# Nanobody substitutions against a DUF1799 domain-containing protein

The target is a DUF1799 domain-containing protein from Oceanospirillum sediminis, and the binder is a nanobody numbered sequentially along its chain.

Target sequence: MDVLPENWLALQIFLQCQTQWRVIAGMGGAFYQGLDYPSVDVVIRLQAPKKKRRKTFQAVQLIEQGALSRINEKN

Starting binder: QVQLVESGGGLVQAGGSLRLSCAASGYTSDIILMGWFRQAPGKEREGVAAMVLAADAPLYADSVKGRFTISRDKGKNTVYLQMDSLKPEDTATYYCAAFTAENIGTGGLQWGQGTQVTVSS

Computed backbone of the complex, before any changes:
Amino acid sequence: MDVLPENWLALQIFLQCQTQWRVIAGMGGAFYQGLDYPSVDVVIRLQAPKKKRRKTFQAVQLIEQGALSRINEKN
Amino acid sequence: QVQLVESGGGLVQAGGSLRLSCAASGYTSDIILMGWFRQAPGKEREGVAAMVLAADAPLYADSVKGRFTISRDKGKNTVYLQMDSLKPEDTATYYCAAFTAENIGTGGLQWGQGTQVTVSS
């Protein structure tokens, strides 16, 4: 994927969803599993054009993967 | 903590080019994404371009797509914004920003001090 369509919207949605991480307590602190996708879907449906929602979700997932990669490397 | 330092701003004629740099220091292994925002007088700060570092994937605002290119130096914690075909509307203070592991859960960003870009007609 060379450049993500609706690139900035996906980042905005990702940032808006930072309260929606699935987290497990008790592994030396918080362990982040990933974003709650029903919650991400709600934000996408409110902000993204209907025909661009699939690509927007895929872009959010790419950013999520980058976030989880950094968290896991830190531990 | 991550510290961000911008450079490369200045005065340029319409149609010209500038290259902004943002050097990161501190706990740079925490950085998930680095990017550029801008704020013109009397306007809200808006996103310009960002790079998801693990995927080496650029993101662009529609207003700059095709004119601006974000890149990174793989040996350094530095991102660049190549700004071509500049317009007077691009005049703004440009801020480097980073989303780090410390921002998980809050949605905040780490900010640089800003660098002025002025495009004369």
């Amino acid at each position: 994927m060379d450049v993500l369509p609706e690139n900035w919207l996906a980042l905005q949605i990702f940032l808006q969803c930072q309260t929606q991480w699935r987290v497990i307590a008790g592994m030396g602190g918080a362990f982040y599993q990933g974003l709650d996708y029903p919650s991400v879907d709600v934000v996408i449906r409110l902000q993204a054009p209907k025909k661009k929602r699939r690509k927007t979700f895929q872009a959010v997932q790419l950013i999520e993967q980058g976030a989880l990669s950094r968290i896991n490397e830190k531990n | 903590q991550v510290q961000l330092v911008e450079s490369g701003g200045g005065l340029v004629q319409a149609g010209g080019s500038l290259r902004l740099s943002c050097a990161a220091s501190g706990y740079t292994s925490d950085i998930i994404l680095m990017g550029w925002f801008r704020q013109a007088p009397g306007k809200e700060r808006e996103g310009v371009a960002a790079m998801v570092l693990a995927a080496d994937a650029p993101l662009y605002a529609d207003s700059v797509k095709g004119r601006f290119t974000i890149s990174r130096d793989k040996g350094k914690n530095t991102v660049y914004l190549q700004m071509d075909s500049l317009k007077p509307e691009d005049t703004a203070t440009y801020y480097c920003a980073a989303f780090t592991a410390e921002n998980i859960g809050t949605g905040g960003l780490q900010w640089g001090q800003g660098t002025q870009v002025t495009v004369s007609s």

Every structure and every binding outcome described here is computed, not measured.

## A50V, A55Y and I104F

The first mutant carries A50V and A55Y in CDR2 and I104F in CDR3, and it is predicted to bind more tightly than the starting design. In the start, A50 rests against target W8, A55 has no lasting contact, and I104 sits against W21, Y32 and I71. V50 keeps W8 and adds L11. The Y55 side chain packs against L62 and G66 and hydrogen-bonds to their backbone, while F104 adds A67. V52 loses I63. The likely reason is greater apolar and aromatic contact, though the three substitutions are not separated. All three are carried forward.

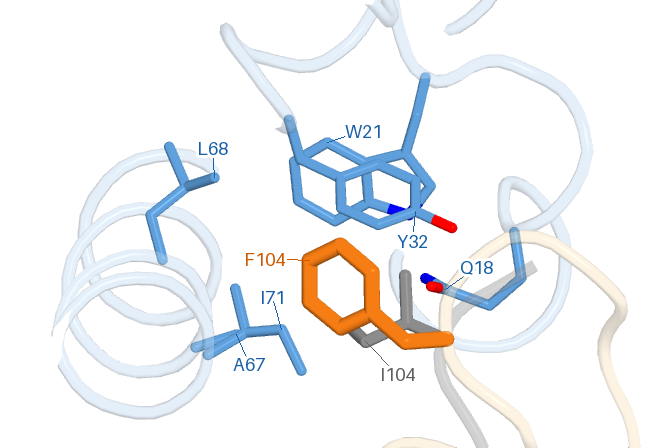
Close-up of I104F, with the old side chain in gray, the new one in orange and target residues Q18, W21, Y32, A67, L68 and I71 in blue. Each close-up shows one of several predicted models, with close polar atoms joined by dashes; a bond that most other predictions lack is treated as absent in the text.

## I32M, F104L and T106L

With I32M in CDR1 and F104L and T106L in CDR3, predicted affinity stays about level with the running best, which is kept. M32 holds the same contact with target A67 that I32 had. L104 keeps W21, Y32 and I71 but gives up A67, and L106 only grazes Q18 and T19, just as T106 did. F99 also loses L15. One apolar side chain replaces another at both 32 and 104, which may be why so little changes.

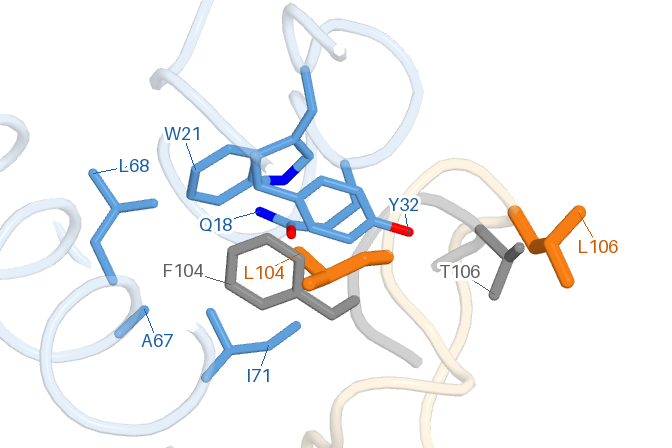
Close-up of F104L and T106L, with target residues Q18, W21, Y32, A67, L68 and I71.

## L53D, A57N and G105H

This mutant combines L53D and A57N in CDR2 with G105H in CDR3, and its predicted affinity falls sharply. In the running best, L53 lies against target R70, A57 makes no lasting contact, and G105 skims Q18, T19 and W21. The model gives no reliable placement for the mutant, so its new contacts cannot be read. Histidine is far bulkier than glycine and may not fit at 105, but the blame cannot be assigned among the three. The running best stands.

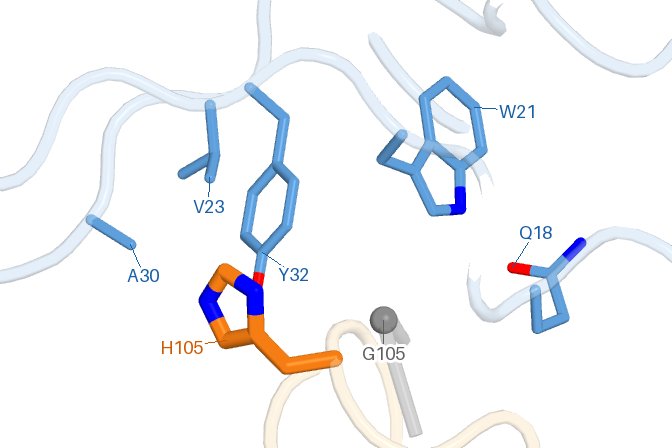
Close-up of G105H, the variant laid onto the earlier design's pose, with target residues Q18, W21, V23, A30 and Y32.

## A54S, Y55K and F99L

Here A54S and Y55K alter CDR2 and F99L alters CDR3; the mutant is predicted to bind more weakly than the running best. S54 exchanges packing against target G66 and R70 for a hydrogen bond to S69. K55 still lies along L62 and picks up Q65, but the tyrosine's contact with G66 and its hydrogen bonds to the target backbone are gone. L99 keeps F14 and L15 and loses Q18. Small gains appear at V52, A57 and F104. A plausible reason is that a flexible, charged lysine replaces an aromatic ring poorly, though three changes came together. None is kept.

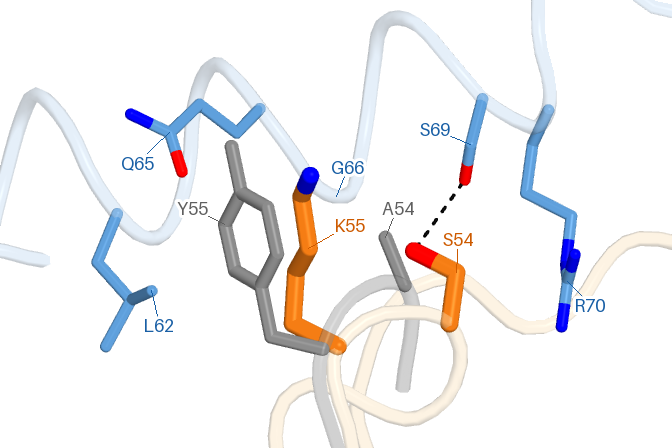
Close-up of Y55K and A54S, the old binder laid onto the new pose, with target residues L62, Q65, G66, S69 and R70.

## I31D and F99L

For the pair I31D in CDR1 and F99L in CDR3, predicted affinity increases over the running best, and both substitutions are carried forward. The backbone of residue 31 hydrogen-bonds to target R70 before and after, so that link does not depend on the side chain. L99 retains F14 but loses L15 and Q18. The listed contacts shrink rather than grow, so they do not explain the gain.

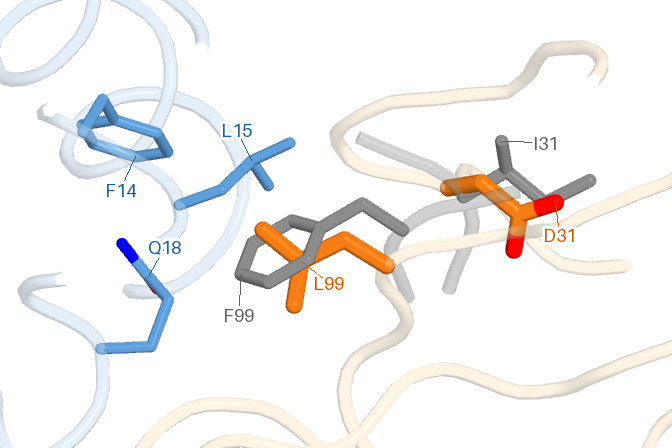
Close-up of F99L and I31D, with target residues F14, L15 and Q18.

## L59G, G105A and G107S

Substituting L59G in CDR2 together with G105A and G107S in CDR3 yields a mutant predicted to bind much more weakly. L59 packs against target E6, W8 and L11; G59 merely brushes W8 and L11. A105 loses its slight touch on W21, and S107 loses its faint contacts with Q18 and T19. Elsewhere, K65 leaves E6, and F104 loses A67 and its backbone hydrogen bond to Y32. Removing a whole apolar side chain at 59 is a likely contributor, but the glycine changes are not isolated. The running best remains.

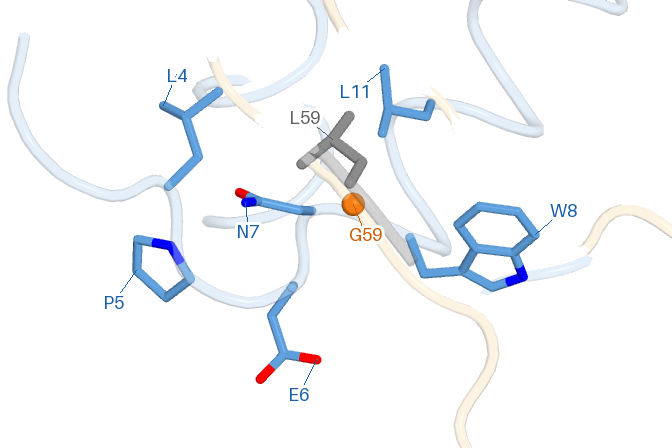
Close-up of L59G, with target residues L4, P5, E6, N7, W8 and L11.

## D31I, L53Y and T106S

D31I in CDR1, L53Y in CDR2 and T106S in CDR3 form a mutant whose predicted affinity rises above the running best. I31 restores the starting residue and keeps the backbone hydrogen bond to target R70. Y53 packs against R70, as L53 did, and S106 only skims Q18 and T19, like T106. L33 gains L11, and binder R72 no longer sits near the like-charged R70. Tyrosine may offer positively charged R70 a favorable aromatic face, but no single substitution can claim the gain. All three are carried forward.

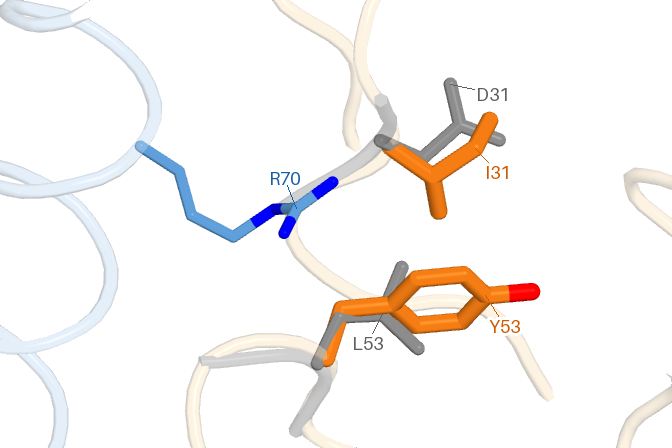
Close-up of D31I and L53Y, with target residue R70.

## Y53E, A101Y and G107H

When Y53E in CDR2 is joined by A101Y and G107H in CDR3, predicted affinity decreases relative to the running best. Yet contacts are gained: Y101 packs against target I71 and hydrogen-bonds to N75, H107 rests on T19, S29 hydrogen-bonds to K74, and D30 forms a salt bridge with K74. E53 stays against R70, while L33 loses L11. Opposite charge at 53 is evidently not enough to rescue the mutant, and the contacts do not clearly explain the drop. The running best is unchanged.

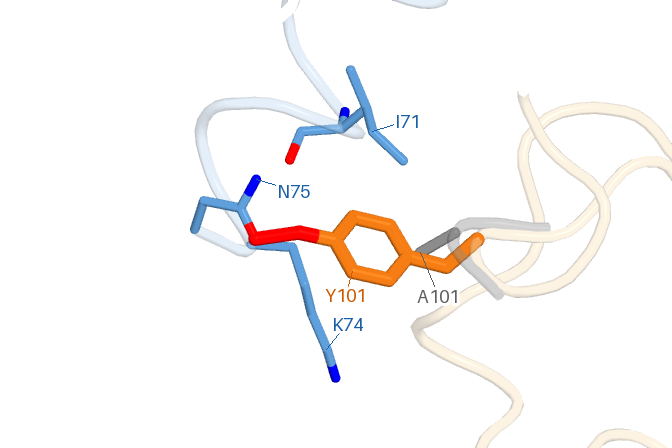
Close-up of A101Y, with target residues I71, K74 and N75.

## Y53A, Y55H and G107N

The mutant with Y53A and Y55H in CDR2 and G107N in CDR3 is predicted to bind far more weakly than the running best. A53 only grazes target R70. H55 holds G66 but loses L4, L62 and the tyrosine's hydrogen bond to the L62 backbone. N107 makes slight contact with L15, Q16 and T19. L33 drops F14 and L15, and V52 drops L4, against small gains at I32 and L59. Losing two tyrosine side chains at once probably costs much of the CDR2 contact; their separate shares are unknown. Nothing is carried forward.

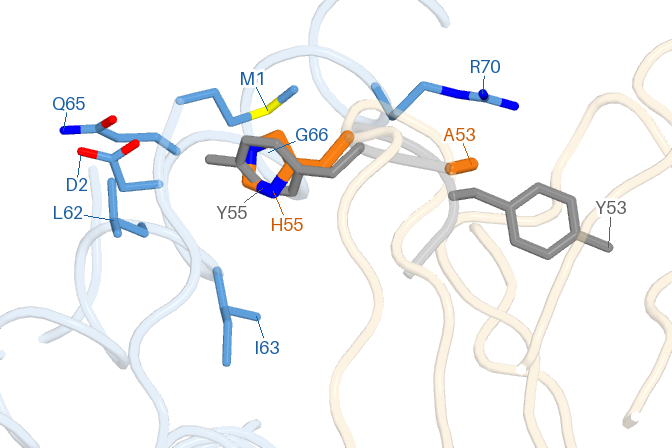
Close-up of Y55H and Y53A, with target residues M1, D2, L62, I63, Q65, G66 and R70.

## D30S, V50A and Y55K

D30S in CDR1 and V50A and Y55K in CDR2 go in together, and predicted affinity falls steeply. The whole pose shifts. S30 still skims target R70 but not K74, A50 has no lasting contact where V50 met W8 and L11, and K55 trades L4, G66 and a backbone hydrogen bond for Q65, keeping L62. L33 leaves L11, F14 and L15 for I63. The smaller alanine probably anchors CDR2 less well, although the lysine may matter as much. The running best holds.

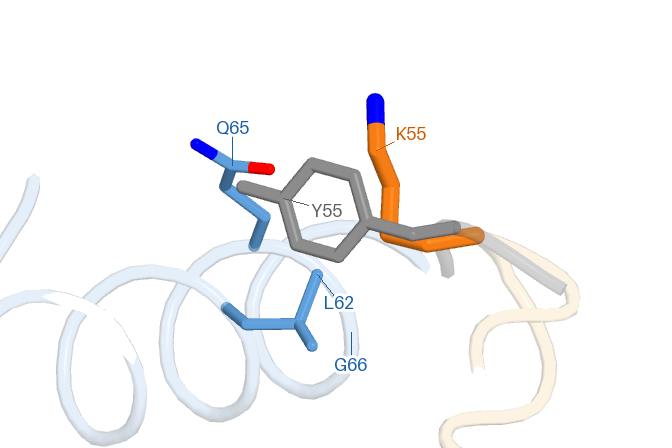
Close-up of Y55K, the old binder laid onto the new pose, with target residues L62, Q65 and G66.

## D30L and Y55I

Pairing D30L in CDR1 with Y55I in CDR2 gives a mutant predicted to bind more weakly than the running best. L30 packs against target R70, which D30 only skimmed. I55 loses L4, L62, G66 and the hydrogen bond to the L62 backbone, finding only M1 instead. L33 also loses L11, and V52 loses L4. Isoleucine is apolar but has neither an aromatic ring nor a hydroxyl, a likely handicap at 55. Neither substitution is kept.

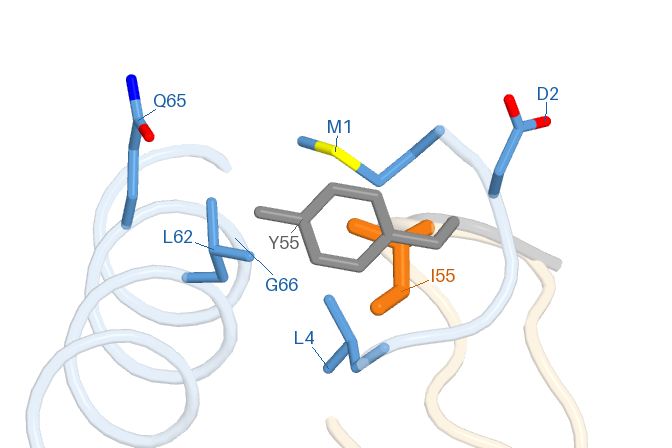
Close-up of Y55I, with target residues M1, D2, L4, L62, Q65 and G66.

## S29D, V50A and F104L

With S29D in CDR1, V50A in CDR2 and F104L in CDR3, the mutant shows a decrease in predicted affinity against the running best. D29 gains a backbone hydrogen bond to target R70. A50 keeps W8 but loses L11; L104 keeps W21, Y32, I71 and its backbone hydrogen bond to Y32 but loses A67. L33 lets go of L11, F14 and L15. Less apolar bulk at 50 and 104 may loosen the fit, though the effects are not separated. The running best stays.

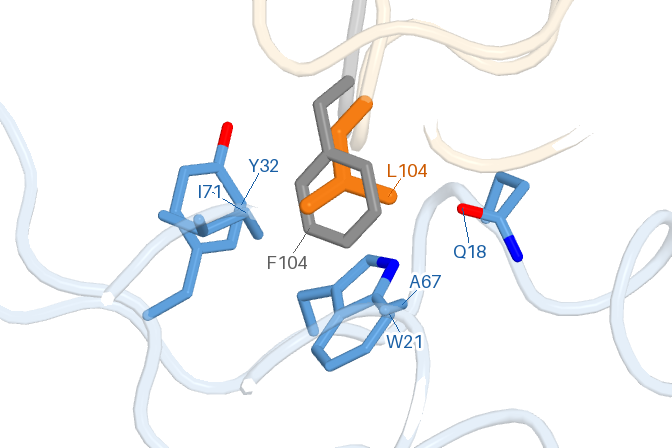
Close-up of F104L, with target residues Q18, W21, Y32, A67 and I71.

## L33F and V50I

L33F in CDR1 and V50I in CDR2 both enlarge apolar side chains, and the mutant is predicted to bind much more weakly. F33 still packs against target L11, F14 and L15, and I50 against W8 and L11. Y55 even gains M1 and a hydrogen bond to the G66 backbone, while A61 loses W8 and L99 loses F14. The extra bulk may crowd this surface, but the contacts alone do not account for so large a drop. The running best is retained.

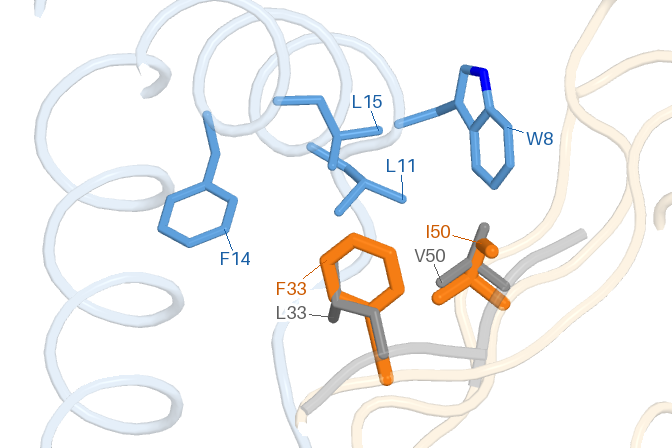
Close-up of L33F and V50I, with target residues W8, L11, F14 and L15.

## L33F, F104S and S106D

Another mutant sets L33F in CDR1 beside F104S and S106D in CDR3, and its predicted affinity drops heavily. F33 keeps target L11 and L15 but not F14. S104 loses everything F104 had: W21, Y32, A67, I71 and the backbone hydrogen bond to Y32. D106 loses its faint touch on Q18 and T19. Small, polar serine probably cannot replace phenylalanine among these largely apolar neighbors, though L33F is present too. No change is carried forward.

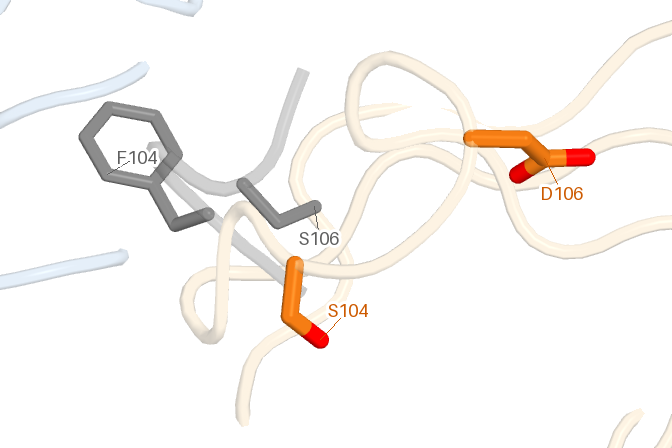
Close-up of F104S and S106D, the old binder laid onto the new pose, with no target residue close enough to be drawn.

## I32E and G105N

I32E in CDR1 and G105N in CDR3 make a mutant whose predicted affinity is far below that of the running best. New polar contacts are plentiful: E32 forms a salt bridge with target R70 while still touching A67, and N105 hydrogen-bonds to Q18, Q20 and W21. D30 also pairs with K74. Against this, L33 loses L11 and F14, and F104 loses its backbone hydrogen bond to Y32. Placing a charge beside apolar A67 may cost more than the salt bridge returns, but G105N is not ruled out. The running best survives.

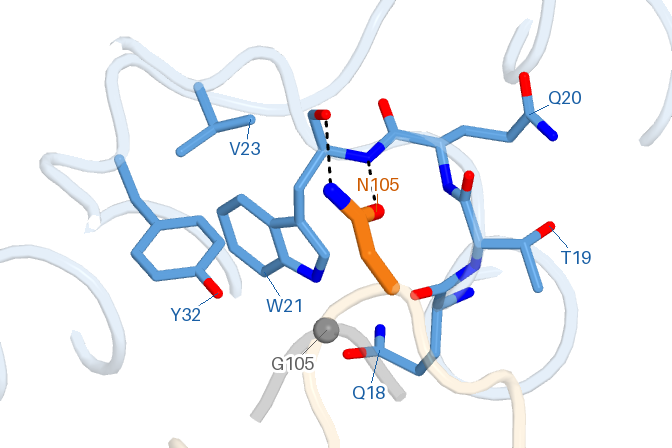
Close-up of G105N, with target residues Q18, T19, Q20, W21, V23 and Y32.

## I32Q, Y53W and A101I

I32Q in CDR1, Y53W in CDR2 and A101I in CDR3 come together in a mutant predicted to bind more weakly than the running best. Q32 still meets target A67 and R70, W53 still lies on R70, and I101 gains Y32 and I71. F104, however, loses A67 and its backbone hydrogen bond to Y32. Polar glutamine may suit the spot by A67 less well than isoleucine, but the three effects are not separated. The running best is unchanged.

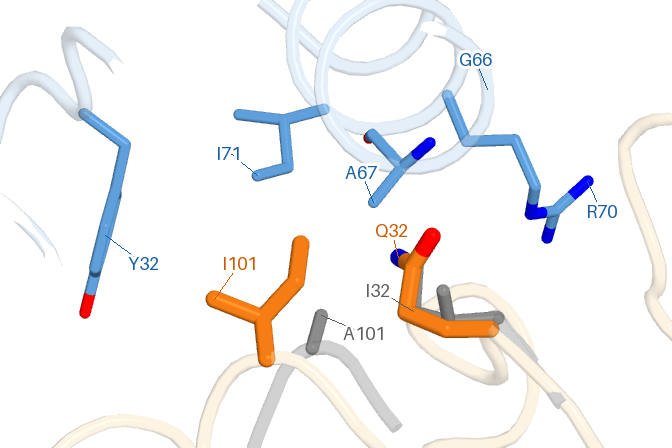
Close-up of I32Q and A101I, with target residues Y32, G66, A67, R70 and I71.

## The best design

The overall best is the D31I, L53Y and T106S mutant. Relative to the start it carries A50V, L53Y, A55Y, F99L, I104F and T106S, with I31 back in place, and its predicted affinity is far higher.

Final binder: QVQLVESGGGLVQAGGSLRLSCAASGYTSDIILMGWFRQAPGKEREGVAVMVYAYDAPLYADSVKGRFTISRDKGKNTVYLQMDSLKPEDTATYYCAALTAENFGSGGLQWGQGTQVTVSS

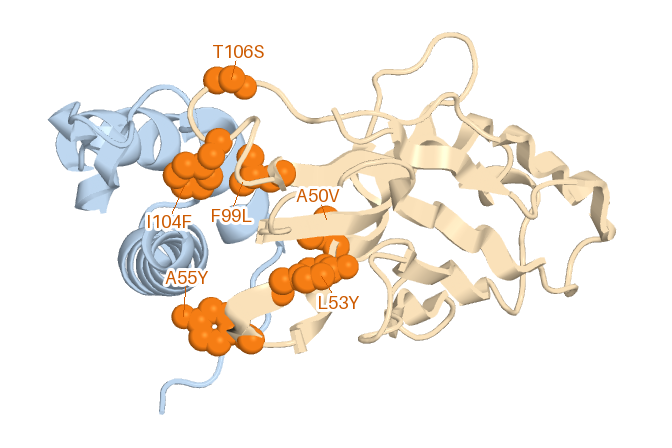
The whole final complex, with the target in pale blue, the binder in pale orange and the side chains that differ from the start as orange spheres.

## What this target wants from a binder

The predictions favor an apolar core supported by CDR2 aromatics. Leucine looks best at 33, against target L11, F14 and L15, since both mutants with phenylalanine there fall far behind. Valine is favored at 50, facing W8 and L11: alanine and isoleucine appear only in weaker mutants, always with other changes. L59 fills the neighboring patch, and its one replacement, glycine, accompanies a large loss.

Tyrosine is the favored choice at 55, where it reaches L4, L62 and G66; lysine, histidine and isoleucine all appear in weaker mutants. Tyrosine also looks best at 53, over R70, where aspartate, glutamate, alanine and tryptophan accompany losses. Position 104 wants a large apolar side chain among W21, Y32, A67 and I71. Phenylalanine is the safest choice, leucine is sometimes tolerated, and serine appears in a much weaker mutant. Position 32 seems to want an apolar residue, with methionine tolerated and glutamate or glutamine not favored.

Glycine is best left alone at 105 and 107, since every mutant that replaces either one is weaker, though never with that change alone. Position 99 is less clear: leucine appears in both a weaker and a stronger mutant. Position 31 is also open, because its backbone bond to R70 survives either side chain.

Finally, added contacts are a poor guide by themselves. Several mutants gain salt bridges or hydrogen bonds and are still predicted to bind more weakly, so new polar links should not come at the expense of the apolar core.